The anti-sigma factor antagonist from Cyanophyceae posed a problem of mixed chemistry. At the site in question, its helices exposed leucine, isoleucine and valine side chains right beside amides, carboxylates and open backbone. A binder had to cover the greasy surface without leaving those polar groups buried and unpaired.

Target sequence: MITYRKGNSVLIQPKGHLDLEGGMTLKHKLTEVICDRHDLCIVDLTEVEFIDSAGLTALIYGLNLALENGCRLTLHNPHPSVKLVFEITQLDQVFEIVESTQLEQDFSAMPELIFTAVPLVSAA

Starting nanobody: QVQLVESGGGLVQPGGSLRLSCAASGFTISNYVMGWYRQAPGKQRELVARFGTRGRTYYADSVKGRFTISGDNAKNTVYLQMNSLKPEDTAVYYCNAYPPPGSISANPRNYWGQGTQVTVSS

Structure prediction before any mutation:
């Protein structure tokens, strides 16, 4: 599972199956990044081929944690089979699902200059 | 019957200010995660601001320092104060309510208002 950090944003790229093991790994990563006060957490589902109830539980847990902590959680580029699971469970009504074509490039191009101009009152 | 009604949109010049209101009925706003989204023509809907239940508020980078979300529990109303408005802030603004964290798997529905148009144009 690949993770990119830029400023207060994180891009997470799980691979393969979001099942019991894959879901646990994702849940732990989401907990880490959301509790670390990131403003935006992007889960790139491009390389996710399969999701079951354990994977859904991990995503729901991440959404609940994000809502508690003022973090935006977005799910990008689910395969049609994964998107269908969201629709059947009605989770597409609460997940923020985004279709993007150059997600890694767009994430890498996000301006870091915002942080050089921000007052450091809340910085450690 | 859950209902969210936005108001306060309109036409404003660049540099101007607007205050959007979202009156909620059918639930108490302090029990929900309240937020504002916007959608410009041809673009995907974007989260602008949202209350976190643990005291942290989300703001999109494009609005930080210019927009402030606030609430009035007595009026059951959420506000978005929008200052230093720019043409790129032109969009339909929607109020949104997520159910309390931990209840989403049992009732995976959030609620949307009808939207209020904000146009920033010289």
């Amino acid at each position: 599972m690949i993770t990119y950090r830029k400023g207060n944003s994180v891009l997470i790229q799980p691979k393969g199956h979001l099942d019991l093991e894959g879901g646990m790994t994702l849940k732990h990563k989401l907990t880490e990044v959301i509790c670390d006060r990131h403003d935006l957490c992007i889960v790139d589902l491009t390389e996710v081929e399969f999701i079951d109830s354990a994977g859904l539980t991990a995503l729901i847990y991440g959404l609940n944690l994000a809502l508690e902590n003022g973090c935006r959680l977005t799910l990008h580029n689910p395969h049609p089979s994964v998107k269908l699971v969201f629709e059947i469970t009605q989770l597409d009504q609460v997940f923020e699902i985004v279709e993007s074509t150059q997600l890694e490039q767009d994430f890498s191009a996000m301006p870091e200059l915002i942080f050089t101009a921000v007052p450091l009152v809340s910085a450690a | 019957q859950v209902q969210l009604v936005e108001s306060g949109g309109g036409l404003v010049q660049p540099g101007g200010s607007l205050r959007l209101s979202c009156a909620a009925s059918g639930f108490t706003i302090s029990n929900y995660v309240m937020g504002w989204y916007r959608q410009a023509p041809g673009k995907q809907r974007e989260l602008v601001a949202r209350f976190g239940t643990r005291g942290r508020t989300y703001y999109a980078d494009s609005v930080k320092g210019r927009f402030t979300i606030s609430g009035d529990n007595a009026k059951n109303t959420v506000y978005l104060q929008m200052n230093s408005l720019k043409p790129e802030d032109t969009a339909v603004y929607y109020c949104n309510a997520y159910p309390p964290p931990g209840s989403i798997s049992a009732n995976p529905r959030n609620y949307w208002g009808q939207g209020t148009q904000v146009t920033v144009s010289s």

All structures and binding changes here came from computer prediction, with nothing measured in a lab. Numbering is sequential along each chain and follows no antibody scheme.

At the start, the nanobody's CDR2 loop lay against target Asp39 and the stretch from Leu67 to Arg72, while CDR3 reached target Ile60, Leu63 and Val94. A script made each variant by editing the running best, initially this starting design.

## Variant 1: Y58P, Y98M, P101R

Computationally, the binder carrying Y58P, Y98M and P101R bound far less favorably than the starting design. Binder Tyr58 had rested against target Asp39, Gly70 and Arg72, Tyr98 against target Leu63, Leu67 and Val94, and Pro101 against target Asn64 and Glu68. No reliable complex emerged. Removing the aromatic rings or relocating a proline could each have been costly.

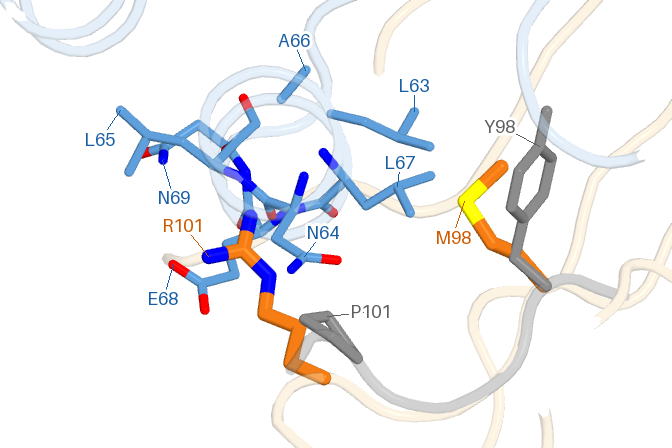
P101R and Y98M overlaid on the earlier pose near target Leu63, Asn64, Leu67 and Glu68, with old side chains gray, new ones orange and target residues blue. Dashes in these pictures mark polar contacts in a single prediction; some don't hold up in repeat predictions, and the text doesn't count them.

## Variant 2: T53R, P101V

Given T53R and P101V, the binder was predicted to engage the target much less readily. Binder Thr53 had shared a backbone hydrogen bond with target Glu68, which binder Pro101 also touched. Arginine might seem a natural partner for that glutamate, but the variant could not be placed with confidence, leaving the cause unresolved.

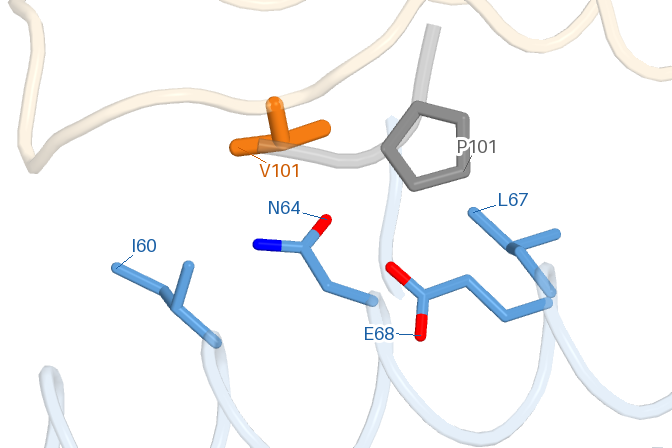
P101V overlaid on the earlier pose, beside target Ile60, Asn64, Leu67 and Glu68.

## Variant 3: G52L, Y58F, S105E

Taken as a whole, the G52L, Y58F and S105E variant was expected to bind far less tightly, and its position was uncertain. Binder Gly52 had grazed target Leu67, Glu68 and Gly70, so leucine may have lacked room. The other edits removed a hydroxyl near target Asp39 and put a charge where serine had met target Ile60. Any of them could have contributed.

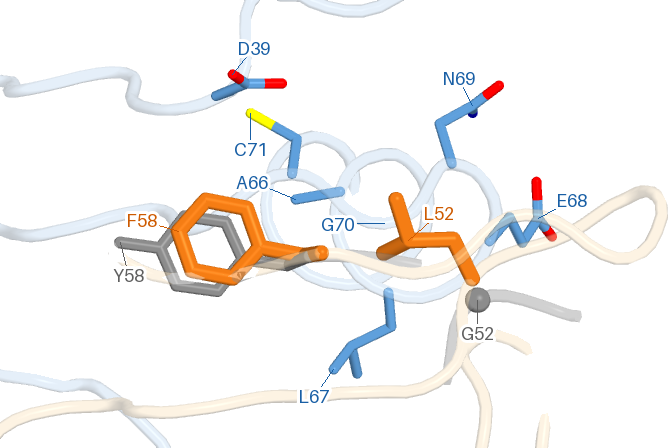
Y58F and G52L overlaid on the earlier pose, near target Asp39, Leu67, Glu68 and Gly70.

## Variant 4: R54Q

With the running best as the baseline, R54Q raised predicted affinity and was carried forward. Binder Arg54 had formed a salt bridge with target Glu68. Glutamine gave that up while keeping the packing and the backbone hydrogen bond. The salt bridge was apparently dispensable, as exposed ones often are, though the contacts did not explain the gain.

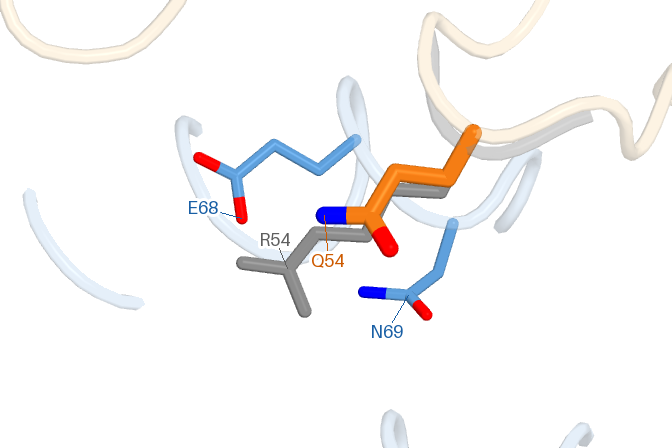
R54Q beside target Glu68 and Asn69.

## Variant 5: G55S, N110M

Modelled binding with G55S and N110M worsened. Binder position 55 made no lasting contact as either residue. At position 110, a hydrogen bond to the backbone of target Gln93 gave way to methionine packing against Gln93 and Val94. Binder Thr53 and Gln54 also lost their backbone-to-backbone bonds with target Glu68, although Thr53 found another hydrogen bond there. Serine may have disturbed a CDR2 shape that suited glycine.

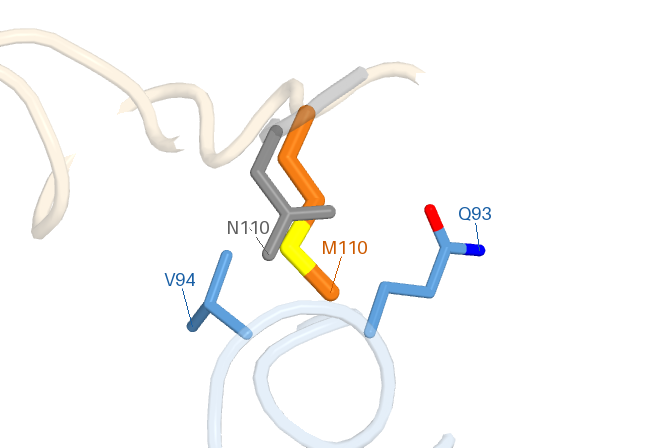
N110M next to target Gln93 and Val94.

## Variant 6: P100Y, G102V, N110M

The P100Y, G102V and N110M variant showed better predicted binding and became the running best. Where binder Pro100 had made no consistent contact, tyrosine lay against target Asn64, Leu67 and Glu68 and hydrogen-bonded to Glu68. Binder Val102 kept glycine's backbone bond to target Asn64 and added packing against Ile60, Leu63 and Val94. Binder Met110 paired backbones with target Gln93 and touched Val94.

Binder Pro101 lost its contacts, but covering more nonpolar surface while satisfying a carboxylate plausibly outweighed that. No edit could be credited separately.

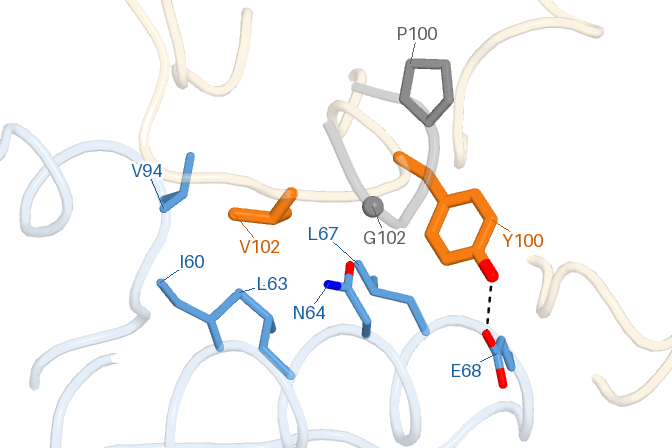
G102V and P100Y near target Ile60, Leu63, Asn64, Leu67, Glu68 and Val94, with the old binder overlaid on the new pose.

## Variant 7: T53A, S105G

In the computation, the binder carrying T53A and S105G compared favorably with the running best, and both edits were kept. Binder position 53 lost a backbone bond to target Leu67, and Gly105 only brushed target Thr89. The benefit may have been indirect: binder Leu47 now met target Gly70, while binder Arg50 and Tyr58 gained hydrogen bonds to the target's Ala66 backbone and Asp39, respectively.

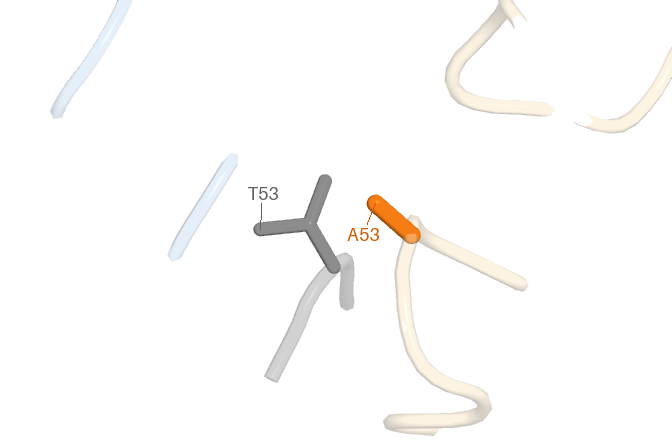
T53A with the old binder overlaid on the new pose and no target residue close enough to draw.

## Variant 8: G55S, P108V, R109K

Once given G55S, P108V and R109K, the binder was expected to bind less readily. Its Ser55 found no stable partner, Val108 only skimmed the target, and Lys109 leaned on target Gln93 as arginine had. The nanobody shifted, and its Tyr58 lost the hydrogen bond to target Asp39. Replacing a glycine and a proline may have changed the loops' preferred shapes.

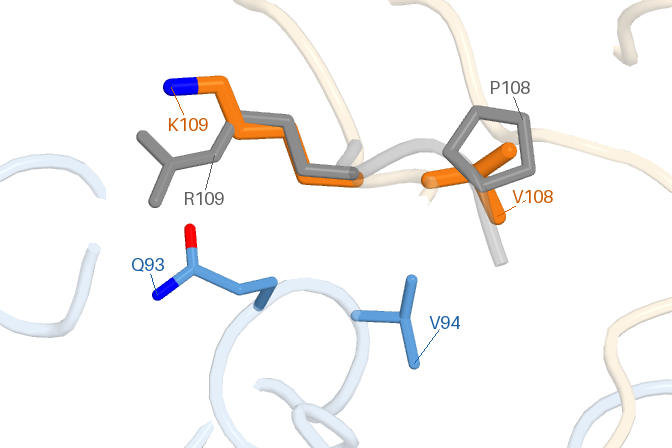
R109K and P108V beside target Gln93 and Val94.

## Variant 9: R56K, V102A, R109K

The R56K, V102A and R109K variant was predicted to hold the target far less tightly than the running best. Binder Arg56 had hydrogen-bonded to the backbone of target Glu68, and binder Val102 had covered target Ile60, Leu63 and Val94. Lysine offers different bonding geometry and alanine less nonpolar surface, so even these mild edits could have mattered. No dependable structure was available to check either idea.

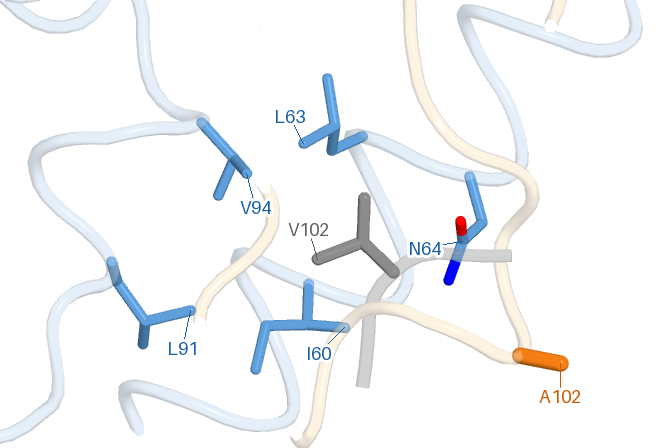
V102A overlaid on the earlier pose, among target Ile60, Leu63, Asn64, Leu91 and Val94.

## Variant 10: Y98Q, P108V

Against the running best, Y98Q and P108V kept computed affinity near baseline and were not adopted. Binder Tyr98 had touched target Leu63 and Leu67. In a shifted pose, glutamine retained Leu67 and hydrogen-bonded to the backbone of target Val94, perhaps offsetting the lost packing. Binder position 108 stayed at the fringe.

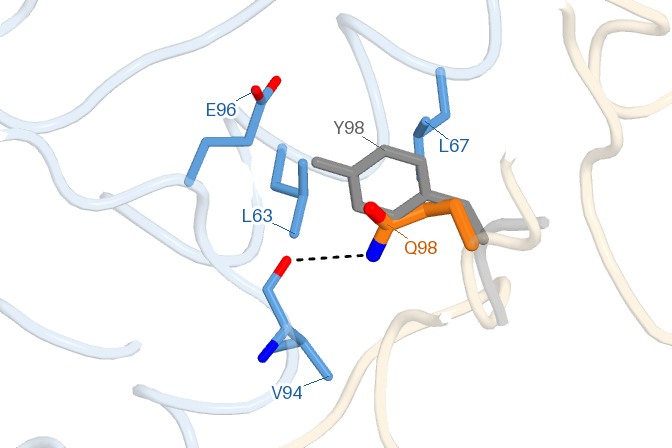
Y98Q near target Leu63, Leu67, Val94 and Glu96.

## Variant 11: N107K, R109K

Predicted binding with N107K and R109K weakened. Binder position 107 traded glancing contact with target Leu91 and Val94 for an equally light touch on Gln90, while binder Lys109 stayed against target Gln93. Elsewhere, binder Arg56 came near target Arg37. That meeting of positive charges may have hurt, but the edited residues' own contacts explained little.

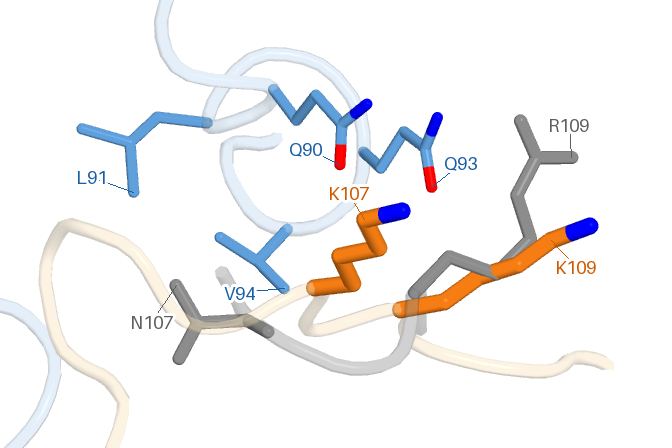
R109K and N107K near target Gln90, Leu91, Gln93 and Val94.

## Variant 12: R109K

The R109K variant showed essentially unchanged binding in the prediction, so arginine stayed. Either long, positively charged side chain could lie against target Gln93. This suggested that the losses in variants 8, 9 and 11 arose from the accompanying edits, or from their combination with the lysine.

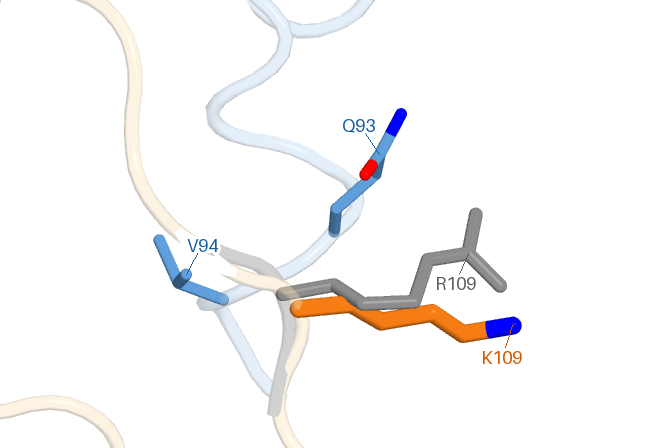
R109K beside target Gln93 and Val94.

## Variant 13: Y58N, Y100G, N107R

As modelled, the binder carrying Y58N, Y100G and N107R bound far less favorably than the running best and found no convincing placement. Binder Tyr58 had engaged target Asp39 and Gly70, and binder Tyr100 had spanned target Asn64, Leu67 and Glu68. Since binder Asn107 had hardly reached the target, the missing rings were the likelier suspects.

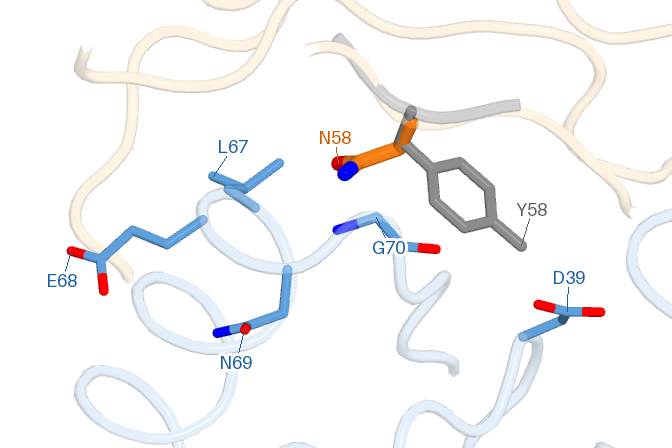
Y58N overlaid on the earlier pose, near target Asp39, Asn69 and Gly70.

## Variant 14: Y100G

With Y100G alone, the binder was predicted to bind much less readily, and no trustworthy pose remained. The edit removed the ring lying against target Asn64, Leu67 and Glu68, along with its hydrogen bond, and could by itself have accounted for variant 13. Because earlier designs had managed with proline here, glycine probably also made CDR3 too flexible.

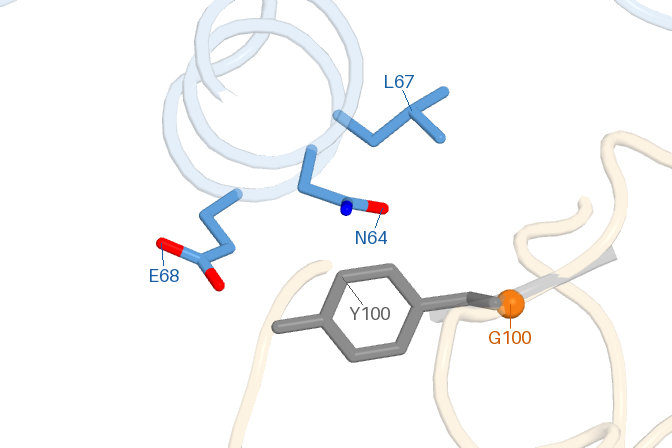
Y100G overlaid on the earlier pose, beside target Asn64, Leu67 and Glu68.

## Variant 15: Y98R, S103N

Taken together, Y98R and S103N were expected to make binding far less tight. Binder Arg98 hydrogen-bonded to the backbone of target Val94 but gave up packing against both Leu63 and Leu67. Binder position 103 lost its faint contact with target Ile60 and Leu91. The nanobody also moved, separating its framework Tyr37 and Arg45 from target Arg72. A charged group may have been a poor neighbor for the leucines, though Y98R was not tested alone.

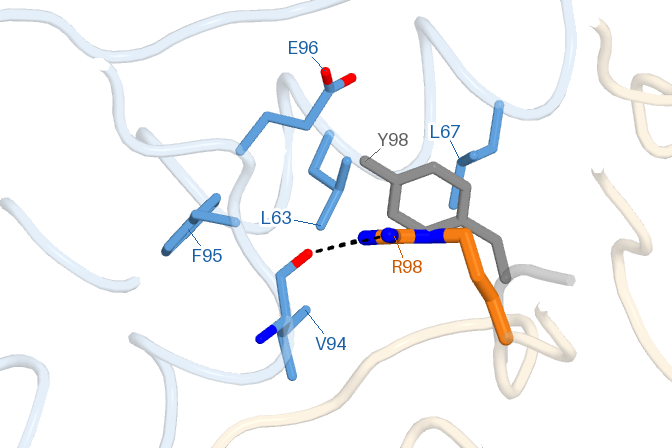
Y98R near target Leu63, Leu67, Val94, Phe95 and Glu96.

## Variant 16: Y58F, Y98Q

Relative to the running best, Y58F and Y98Q raised predicted affinity, and both were carried forward. Lacking the hydroxyl, binder Phe58 lost the hydrogen bond to target Asp39 and settled against Asn69 and Gly70. Binder Gln98 again touched target Leu67 and bonded to the Val94 backbone, while a shift in pose brought binder Trp112 against target Glu96. Y98Q had been neutral alongside P108V, so the gain could have reflected Phe58, the pairing or the retained Pro108.

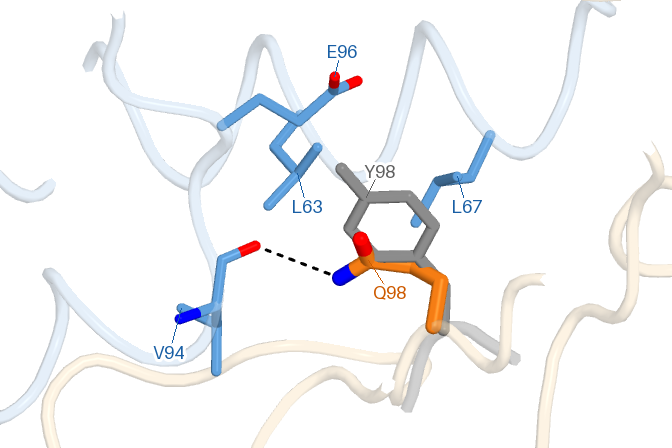
Y98Q among target Leu63, Leu67, Val94 and Glu96.

## Variant 17: I104A, N107D

Computed binding with I104A and N107D worsened sharply. Binder Ile104 had covered target Leu56 and Ile60, and binder Asn107 had by now come to rest against target Val94. Neither replacement maintained contact. Alanine was probably too short to reach, and aspartate poorly suited to a nonpolar neighbor, but their effects could not be separated.

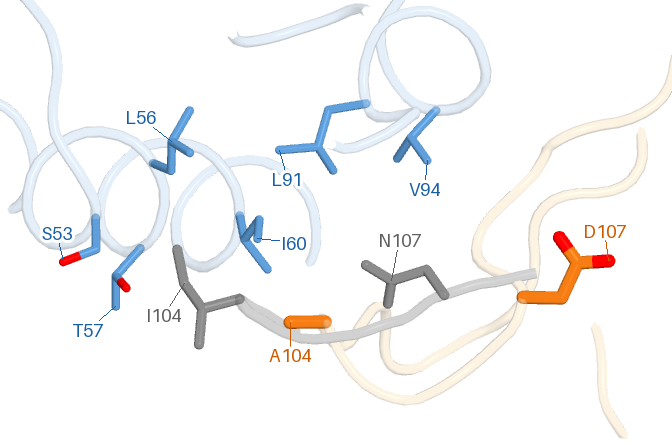
I104A and N107D near target Leu56, Ile60, Leu91 and Val94.

## The overall best and its lessons

Variant 16 was the overall best, with far better predicted binding than the start. It carried T53A, R54Q, Y58F, Y98Q, P100Y, G102V, S105G and N110M.

Final sequence: QVQLVESGGGLVQPGGSLRLSCAASGFTISNYVMGWYRQAPGKQRELVARFGAQGRTFYADSVKGRFTISGDNAKNTVYLQMNSLKPEDTAVYYCNAQPYPVSIGANPRMYWGQGTQVTVSS

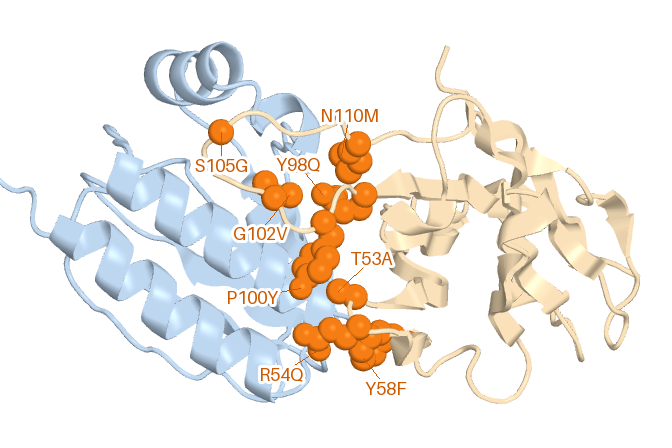
The final complex, with the target pale blue, the binder pale orange and side chains that differ from the start as orange spheres.

The predictions favored a CDR3 that matched the target's mixed chemistry. The clearest case was binder Tyr100, which combined an aromatic face against target Asn64 and Leu67 with a hydrogen bond to Glu68. Evidence from combined edits supported branched nonpolar side chains at binder positions 102 and 104, together covering target Leu56, Ile60, Leu63 and Val94. Binder position 98 accepted tyrosine or glutamine, both uncharged and able to touch target Leu67, and position 109 took arginine or lysine.

Around that core, the favored design hydrogen-bonded to the target's backbone through binder Arg50, Ala53, Arg56, Gln98 and Met110. It kept an aromatic ring at binder position 58 and needed no salt bridge from position 54. The predictions argued most directly against glycine at binder position 100. More tentatively, since these edits came in groups, they argued against shrinking positions 102 or 104, enlarging Gly52 or Gly55, replacing Pro101, or placing a charge at 98 or 107 beside the target's nonpolar patch.